Designing a minibinder against a winged helix-turn-helix regulator

The target is a winged helix-turn-helix transcriptional regulator from Hymenobacter terrenus. The site spans a helical surface and the neighbouring wing, a pair of strands joined by a loop, and mixes positively charged arginines with nonpolar patches.

Target sequence: MQNNCPGITATLDLIKGKWKPLLMFYLSSGSRRFGELHRLLPNATQHMVATQLRELEHDGLVERRVYAEVPPRVEYSLTPRGESVRGLLEHIYHWSEQQNLPA

Starting binder, 94 residues: MREALERLARRFERRAREIVRELEREGREEAARKFEEAKRIVVEIIRGNAARMSLEELSDSILDVMVEKLLPASERFEELYESLMEEFEEILRQ

This is the structural model for those sequences.
Amino acid sequence: MQNNCPGITATLDLIKGKWKPLLMFYLSSGSRRFGELHRLLPNATQHMVATQLRELEHDGLVERRVYAEVPPRVEYSLTPRGESVRGLLEHIYHWSEQQNLPA
Amino acid sequence: MREALERLARRFERRAREIVRELEREGREEAARKFEEAKRIVVEIIRGNAARMSLEELSDSILDVMVEKLLPASERFEELYESLMEEFEEILRQ
């Protein structure tokens, strides 16, 4: 009869996506442009990176800031909620290293 | 370098114009307008900043515009992006 753990399921849904954990990791050091993020993920298509950034923005984990200079500059950064989720990812990463999980 | 960037601007403009015409033929006028707007902005970025920006800064500025303006409008974004990135890679190898 136990059919869900609603808070845990919702939390896992926030970060599911092949590239979302890495995107959040790379944003932990500061804001980055789309091209910078894509270069850090050479195995991801630009479509996948853009789609997953949009999903992170929609979920309130990432903010997109447009600087109205010429030419315009767009940067992505973690929101406070995104920072707290990144902290959860750090615990998962630490645990996974201790488990010696297969690649 | 300046000549290569001018060729880039002309090729980008030509390719974007082709996409605009095809979108208009398909009746997708809002997408066509967004591609036309992005075409003007990108060409201006290349021509107006070629002397003062590095290739990386130029490509990042162009990508910012394309991702912002074009990705939600049409899947044709990827055709234009791939063409542009090939040109940038060729320039960087020289």

At the start, the binder's third helix supplies most of the interface. Its E56 and D60 form salt bridges with target R39, D64 with target R33, and E68 with target R64, while L63 and V67 rest against target F34. Binder I45 and M53 meet target P71 in the wing.

Each trial makes one swap in the reference, the best design so far. All structures, and all gains, losses and ties, are computational estimates rather than measurements.

Trial 1. Predicted binding after N49->H is better than that of the reference. In the binder's second helix, asparagine only grazes target P71, whereas histidine lies against both V70 and P71. The ring probably covers this nonpolar loop better. Binder I41 also reaches target P72, although binder R52 loses its hydrogen bond to the V70 backbone. H49 is carried forward.

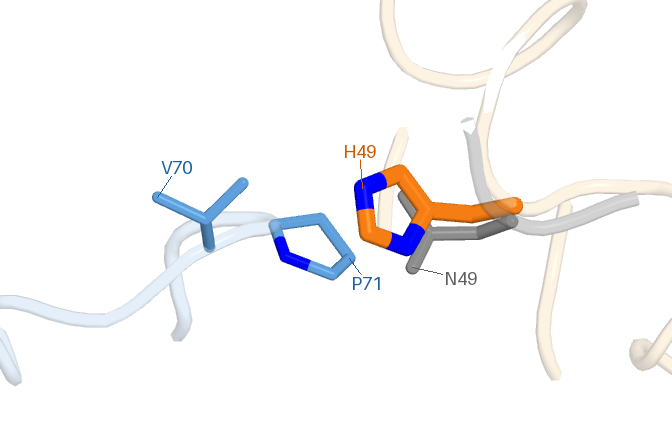
N49->H beside target V70 and P71, with the old side chain gray, the new one orange and target residues blue. Throughout, dashed lines are the polar contacts of just the one model drawn; the description keeps to bonds found in a majority of the models.

Trial 2. The E56->L mutant is expected to bind about as well as the reference. Leucine, in the third helix, still touches target R39 but cannot form glutamate's salt bridge. Nonpolar contact with the arginine's long side chain may offset that loss. The reference keeps E56.

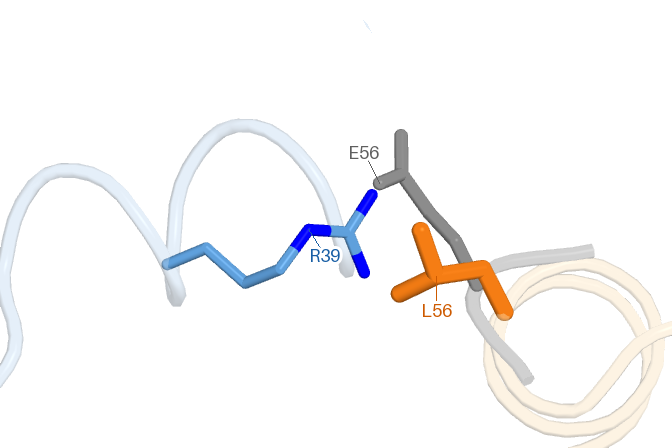
E56->L beside target R39.

Trial 3. After L71->H, the binder is predicted to bind tighter. In the loop following the third helix, leucine touches target A50 and R54. Histidine instead sits against H47, A50 and T51 and hydrogen-bonds to T51. A ring that both packs and hydrogen-bonds seems to suit this partly polar patch. The reference now carries H49 and H71.

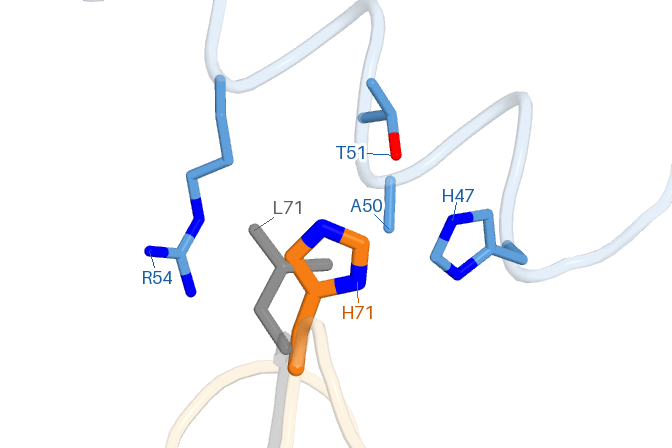
L71->H with target H47, A50, T51 and R54.

Trial 4. Computed binding after L92->A is worse than that of the reference. Neither residue, in the fourth helix, makes lasting contact with the target. Elsewhere, binder M66 leaves target Q46 and binder V67 leaves target A50. The smaller side chain may loosen the binder's own packing and so shift its binding face. L92 stays.

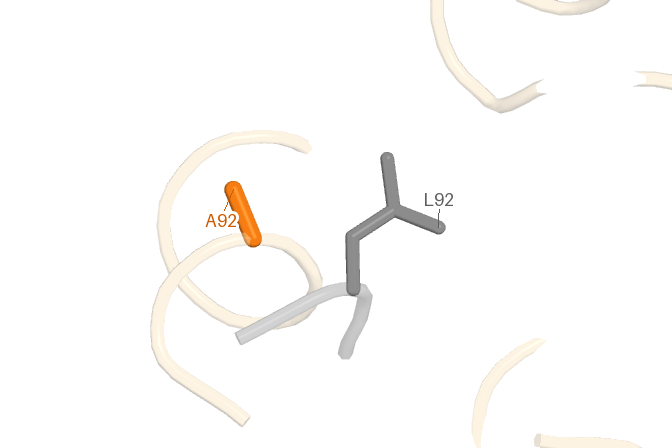
L92->A, with the old binder laid onto the new pose and no target residue near enough to draw.

Trial 5. The D64->Q mutant is predicted to bind far less avidly than the reference. From the middle of the third helix, aspartate forms a salt bridge with target R33 and a hydrogen bond to the backbone of target V74. Glutamine still touches V74 but makes neither bond. Binder D60 picks up a bridge to R33, apparently a poor substitute, and the swap is dropped.

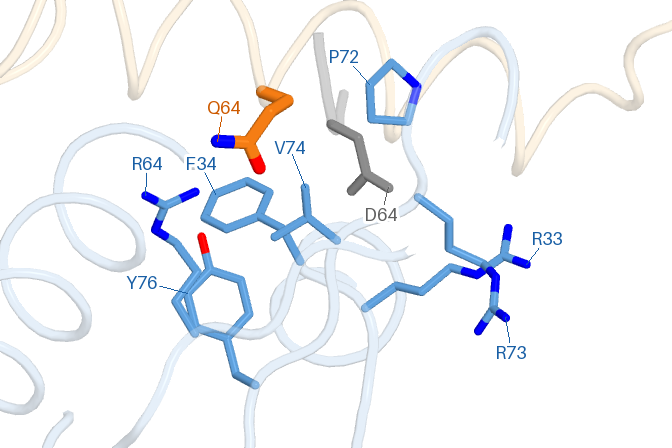
D64->Q among target residues including R33, F34, R73 and V74.

Trial 6. After M85->E, the binder is expected to bind more loosely. This fourth-helix position has no stable contact with the target before or after. Replacing a nonpolar side chain with a charge may disturb how the binder's helices sit together, and binder M66 and V67 again part from target Q46 and A50. M85 is retained.

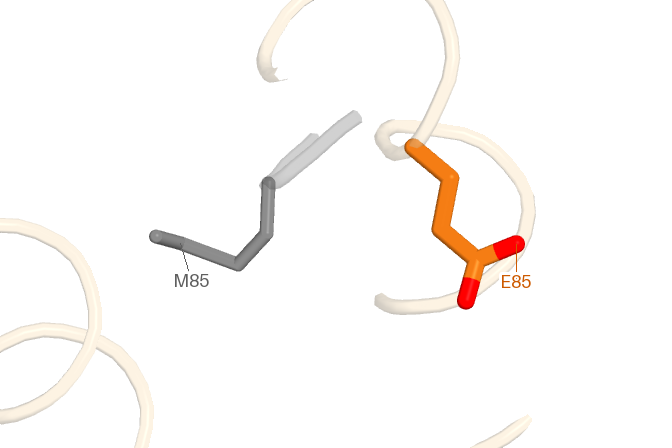
M85->E, with the old binder overlaid on the new pose and no target residue in drawing range.

Trial 7. Modelled binding after K69->L is worse than that of the reference. Although the position belongs to the third helix, neither lysine nor leucine steadily engages the target. Nearby contacts rearrange, with binder M66 moving from target Q46 to F34, but they offer no clear explanation. K69 stays.

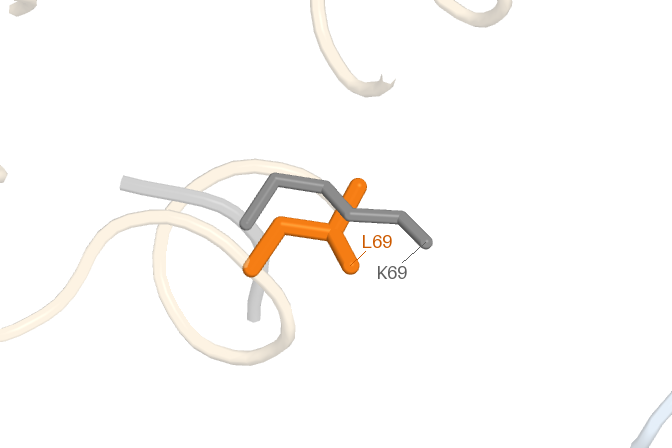
K69->L, with no target residue close enough to show.

Trial 8. The E56->L mutant, now made with H71 present, is expected to bind less avidly than the reference. As before, leucine touches target R39 without a salt bridge, but this time binder L63 also loses contact with target F34. The swap is neutral in trial 2, so its cost appears to depend on the rest of the interface. E56 remains.

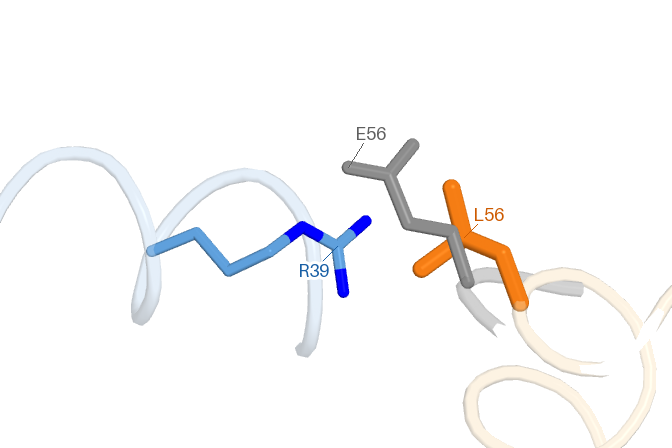
E56->L next to target R39.

Trial 9. After E87->D, the binder is predicted to bind much more loosely. The swap keeps the charge and shortens a fourth-helix side chain by one carbon, and neither version holds a contact with the target. Binder P72 gains contacts with target H47 and A50 while binder M66 and V67 lose some, but these shifts do not explain so large a drop. E87 is kept.

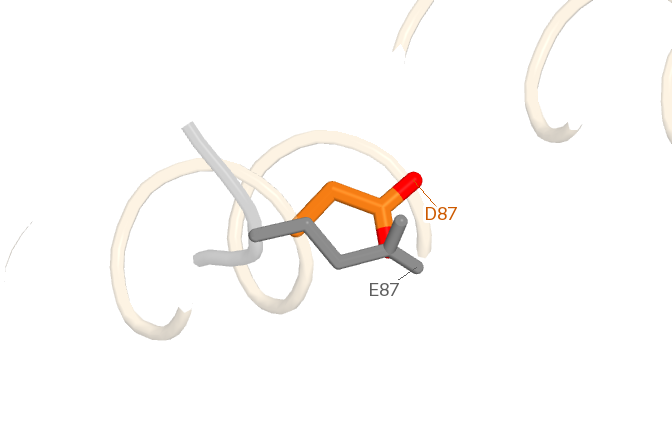
E87->D, with the old binder superposed on the new pose and no target residue near enough to draw.

Trial 10. Predicted binding after M53->I is far worse than that of the reference. Methionine extends from the loop before the third helix to lie against target P71, which isoleucine scarcely reaches. Both are nonpolar, so length and flexibility probably matter here, and the shorter, branched side chain fits poorly. M53 stays.

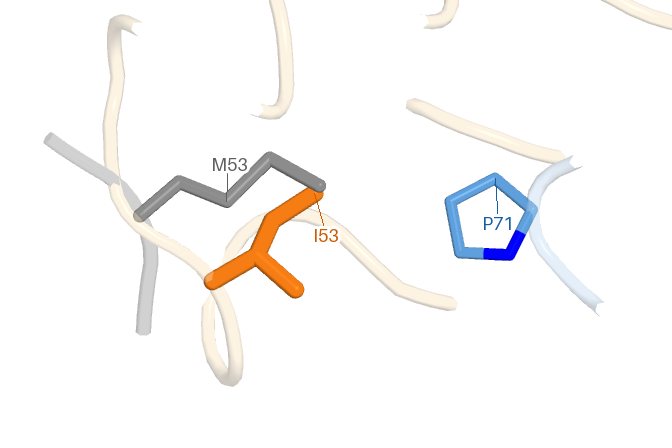
M53->I beside target P71.

Trial 11. The E68->M mutant is expected to bind much as the reference does. Glutamate, late in the third helix, touches target R64 and V74 and forms a salt bridge with R64. Methionine gives these up for target P72, while the backbone of binder V67 gains a hydrogen bond to R64. The new contacts may balance the old, and the reference is unchanged.

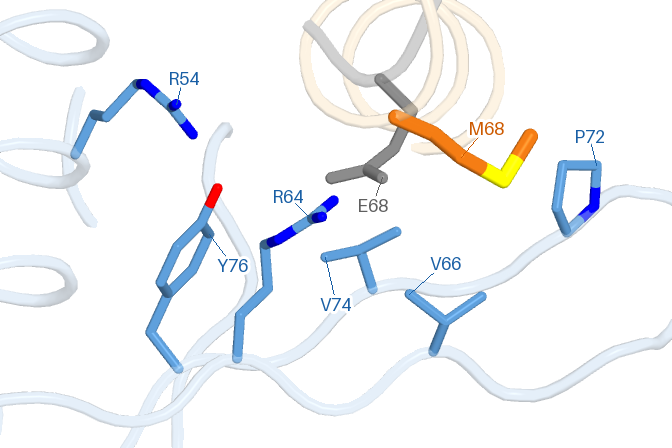
E68->M among target residues including R64, P72 and V74.

Trial 12. After D60->Q, the binder is computed to bind far more loosely. This third-helix aspartate pairs with target R39 but also lies near the negative charge of target E36. Glutamine keeps the contact with target R33 and removes both the attraction and the repulsion, while binder E56 also loses its packing against R39. The salt bridge seems worth more than the repulsion costs, and D60 stays.

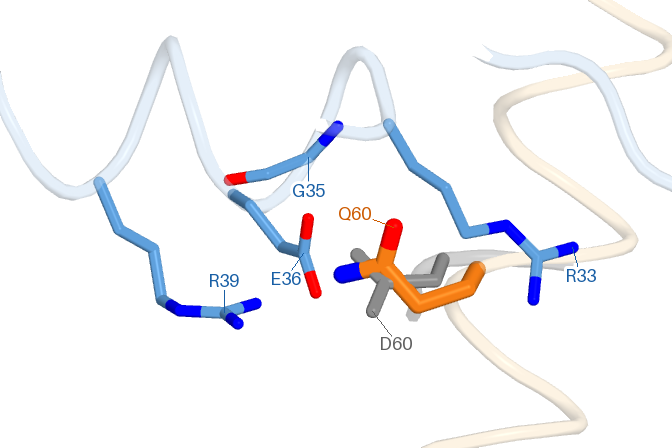
D60->Q with target R33, G35, E36 and R39.

Trial 13. Predicted binding after D64->I is far worse than that of the reference. The mutant cannot be placed reliably on the target, so its contacts are unknown. Chemically, an isoleucine side chain can supply neither the salt bridge to target R33 nor the hydrogen bond to target V74, a plausible cause. The swap is discarded.

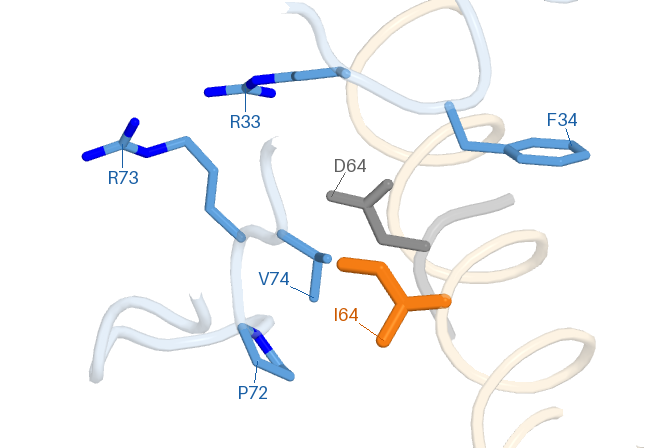
D64->I with target R33, F34, P72, R73 and V74.

Trial 14. The S61->D mutant is predicted to bind less avidly than the reference. The third-helix serine only brushes target R33 and P71, while aspartate forms a salt bridge with R33 and presses against P71. However, binder H49 loses target V70 and P71, and binder M53 loses P71. The new contacts seem to come at the expense of the existing hold on the wing. S61 is retained.

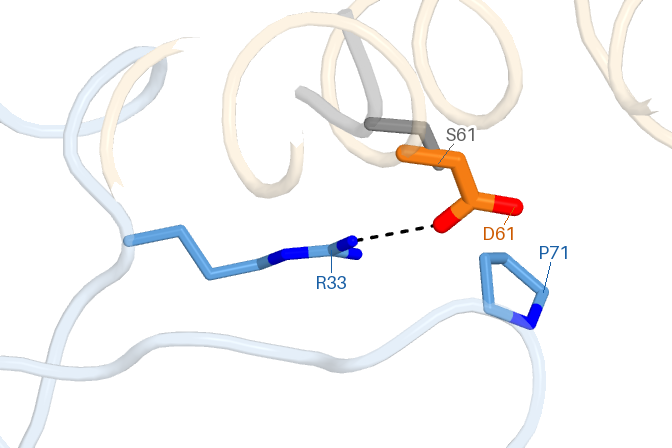
S61->D beside target R33 and P71.

Trial 15. After D64->V, the binder is expected to bind much more loosely. Valine touches target P72, R73 and V74, but the bridge to R33 and the hydrogen bond to the V74 backbone are gone. Taken with glutamine and isoleucine, this suggests that neither neutral polarity nor nonpolar packing can replace the carboxylate. D64 stays.

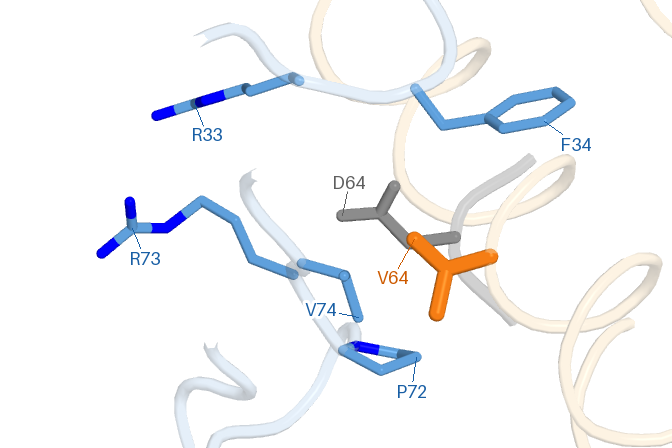
D64->V with target R33, F34, P72, R73 and V74.

Trial 16. Modelled binding after E56->W is far worse than that of the reference. Tryptophan lies against target R39 with no salt bridge, and binder M66, V67 and E68 each lose packing farther along the helix. Leucine also lacks the bridge yet costs less, so the ring's bulk may add a penalty. The swap is not kept.

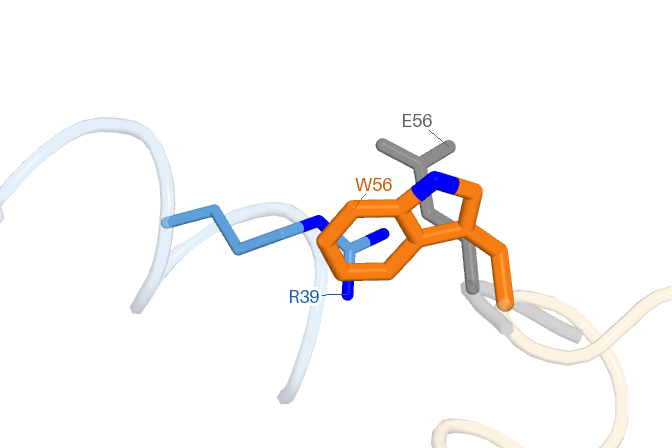
E56->W beside target R39.

Trial 17. The E78->L mutant is predicted to bind on par with the reference. From the fourth helix, glutamate touches target Q46, and leucine touches both Q46 and H47. The glutamate has no salt bridge to the target to lose, which may explain the tolerance, but the added contact brings no clear benefit. E78 remains.

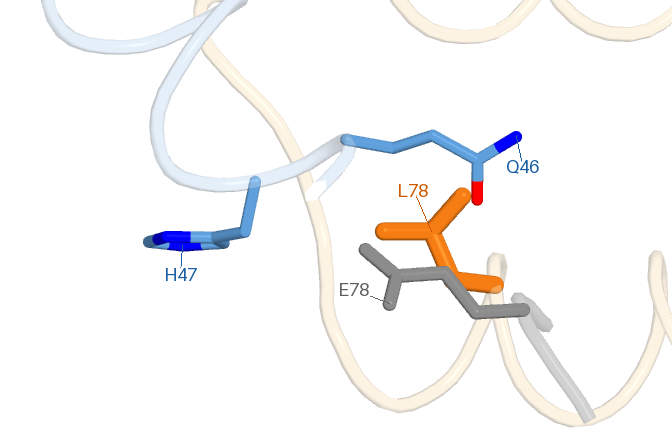
E78->L beside target Q46 and H47.

Trial 18. After S61->W, the binder is predicted to bind far more loosely. Where serine hardly meets the target, tryptophan spreads over R33, P71, P72 and R73. As with aspartate, binder H49 and M53 lose their contacts with the wing. Both results suggest that a larger residue here displaces the wing from its other partners. S61 stays.

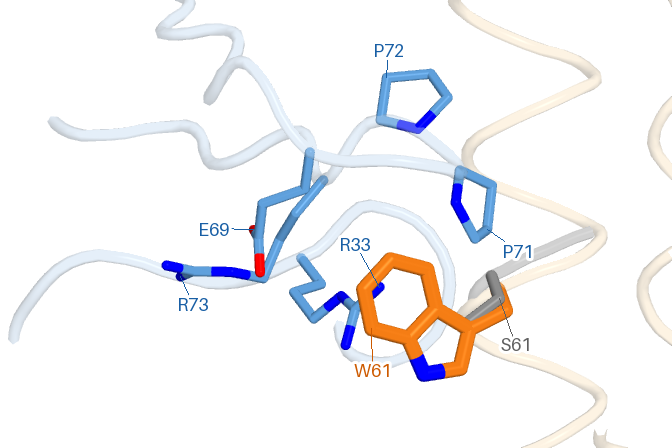
S61->W with target R33, E69, P71, P72 and R73.

Trial 19. Computed binding after E56->K is worse than that of the reference. Lysine still touches target R39, but puts a positive charge beside it in place of a salt bridge. Repulsion probably contributes, although the drop is smaller than with tryptophan, so charge is unlikely to be the whole story at this position. E56 is kept.

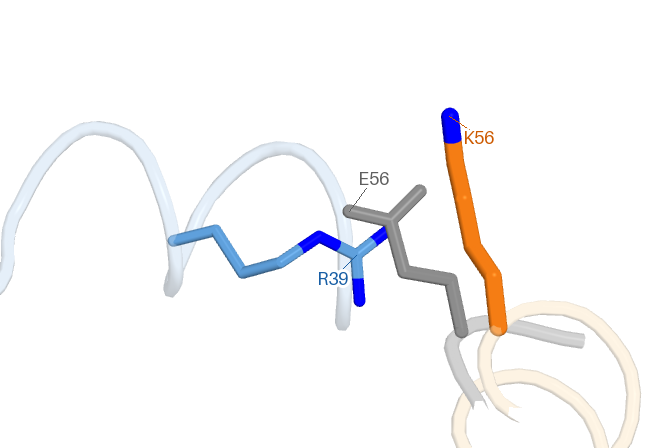
E56->K beside target R39.

The best design overall carries N49->H and L71->H. It is predicted to bind far better than the start, and its interface is modelled with confidence.

Final sequence: MREALERLARRFERRAREIVRELEREGREEAARKFEEAKRIVVEIIRGHAARMSLEELSDSILDVMVEKLHPASERFEELYESLMEEFEEILRQ

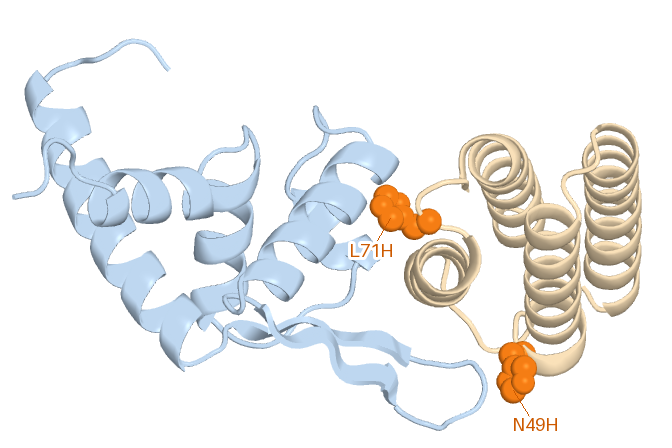
The whole final complex, with the target pale blue, the binder pale orange and the changed side chains, H49 and H71, as orange spheres.

Against this target, the predictions favor an acidic helix facing the arginines. Binder D64, which joins target R33 and the V74 backbone, and binder D60, which pairs with target R39, are best left as aspartates. Glutamate is preferred at binder position 56, though leucine is tolerated in one background. Positions 68 and 78 are more forgiving, accepting methionine and leucine respectively. Binder L63 and V67 cover target F34, but no trial tests them.

On either side of that helix, the predictions favor histidine at binder position 49 against target V70 and P71, a long, flexible methionine at 53 against P71, and histidine at 71 to hydrogen-bond with target T51. Binder position 61 does best as a small serine. They disfavor removing the central carboxylates, placing a bulky ring or positive charge beside target R39, and adding contacts that displace the wing. They also caution against treating binder K69, M85, E87 and L92 as free to change, since each swap there weakens predicted binding even though none of them steadily touches the target.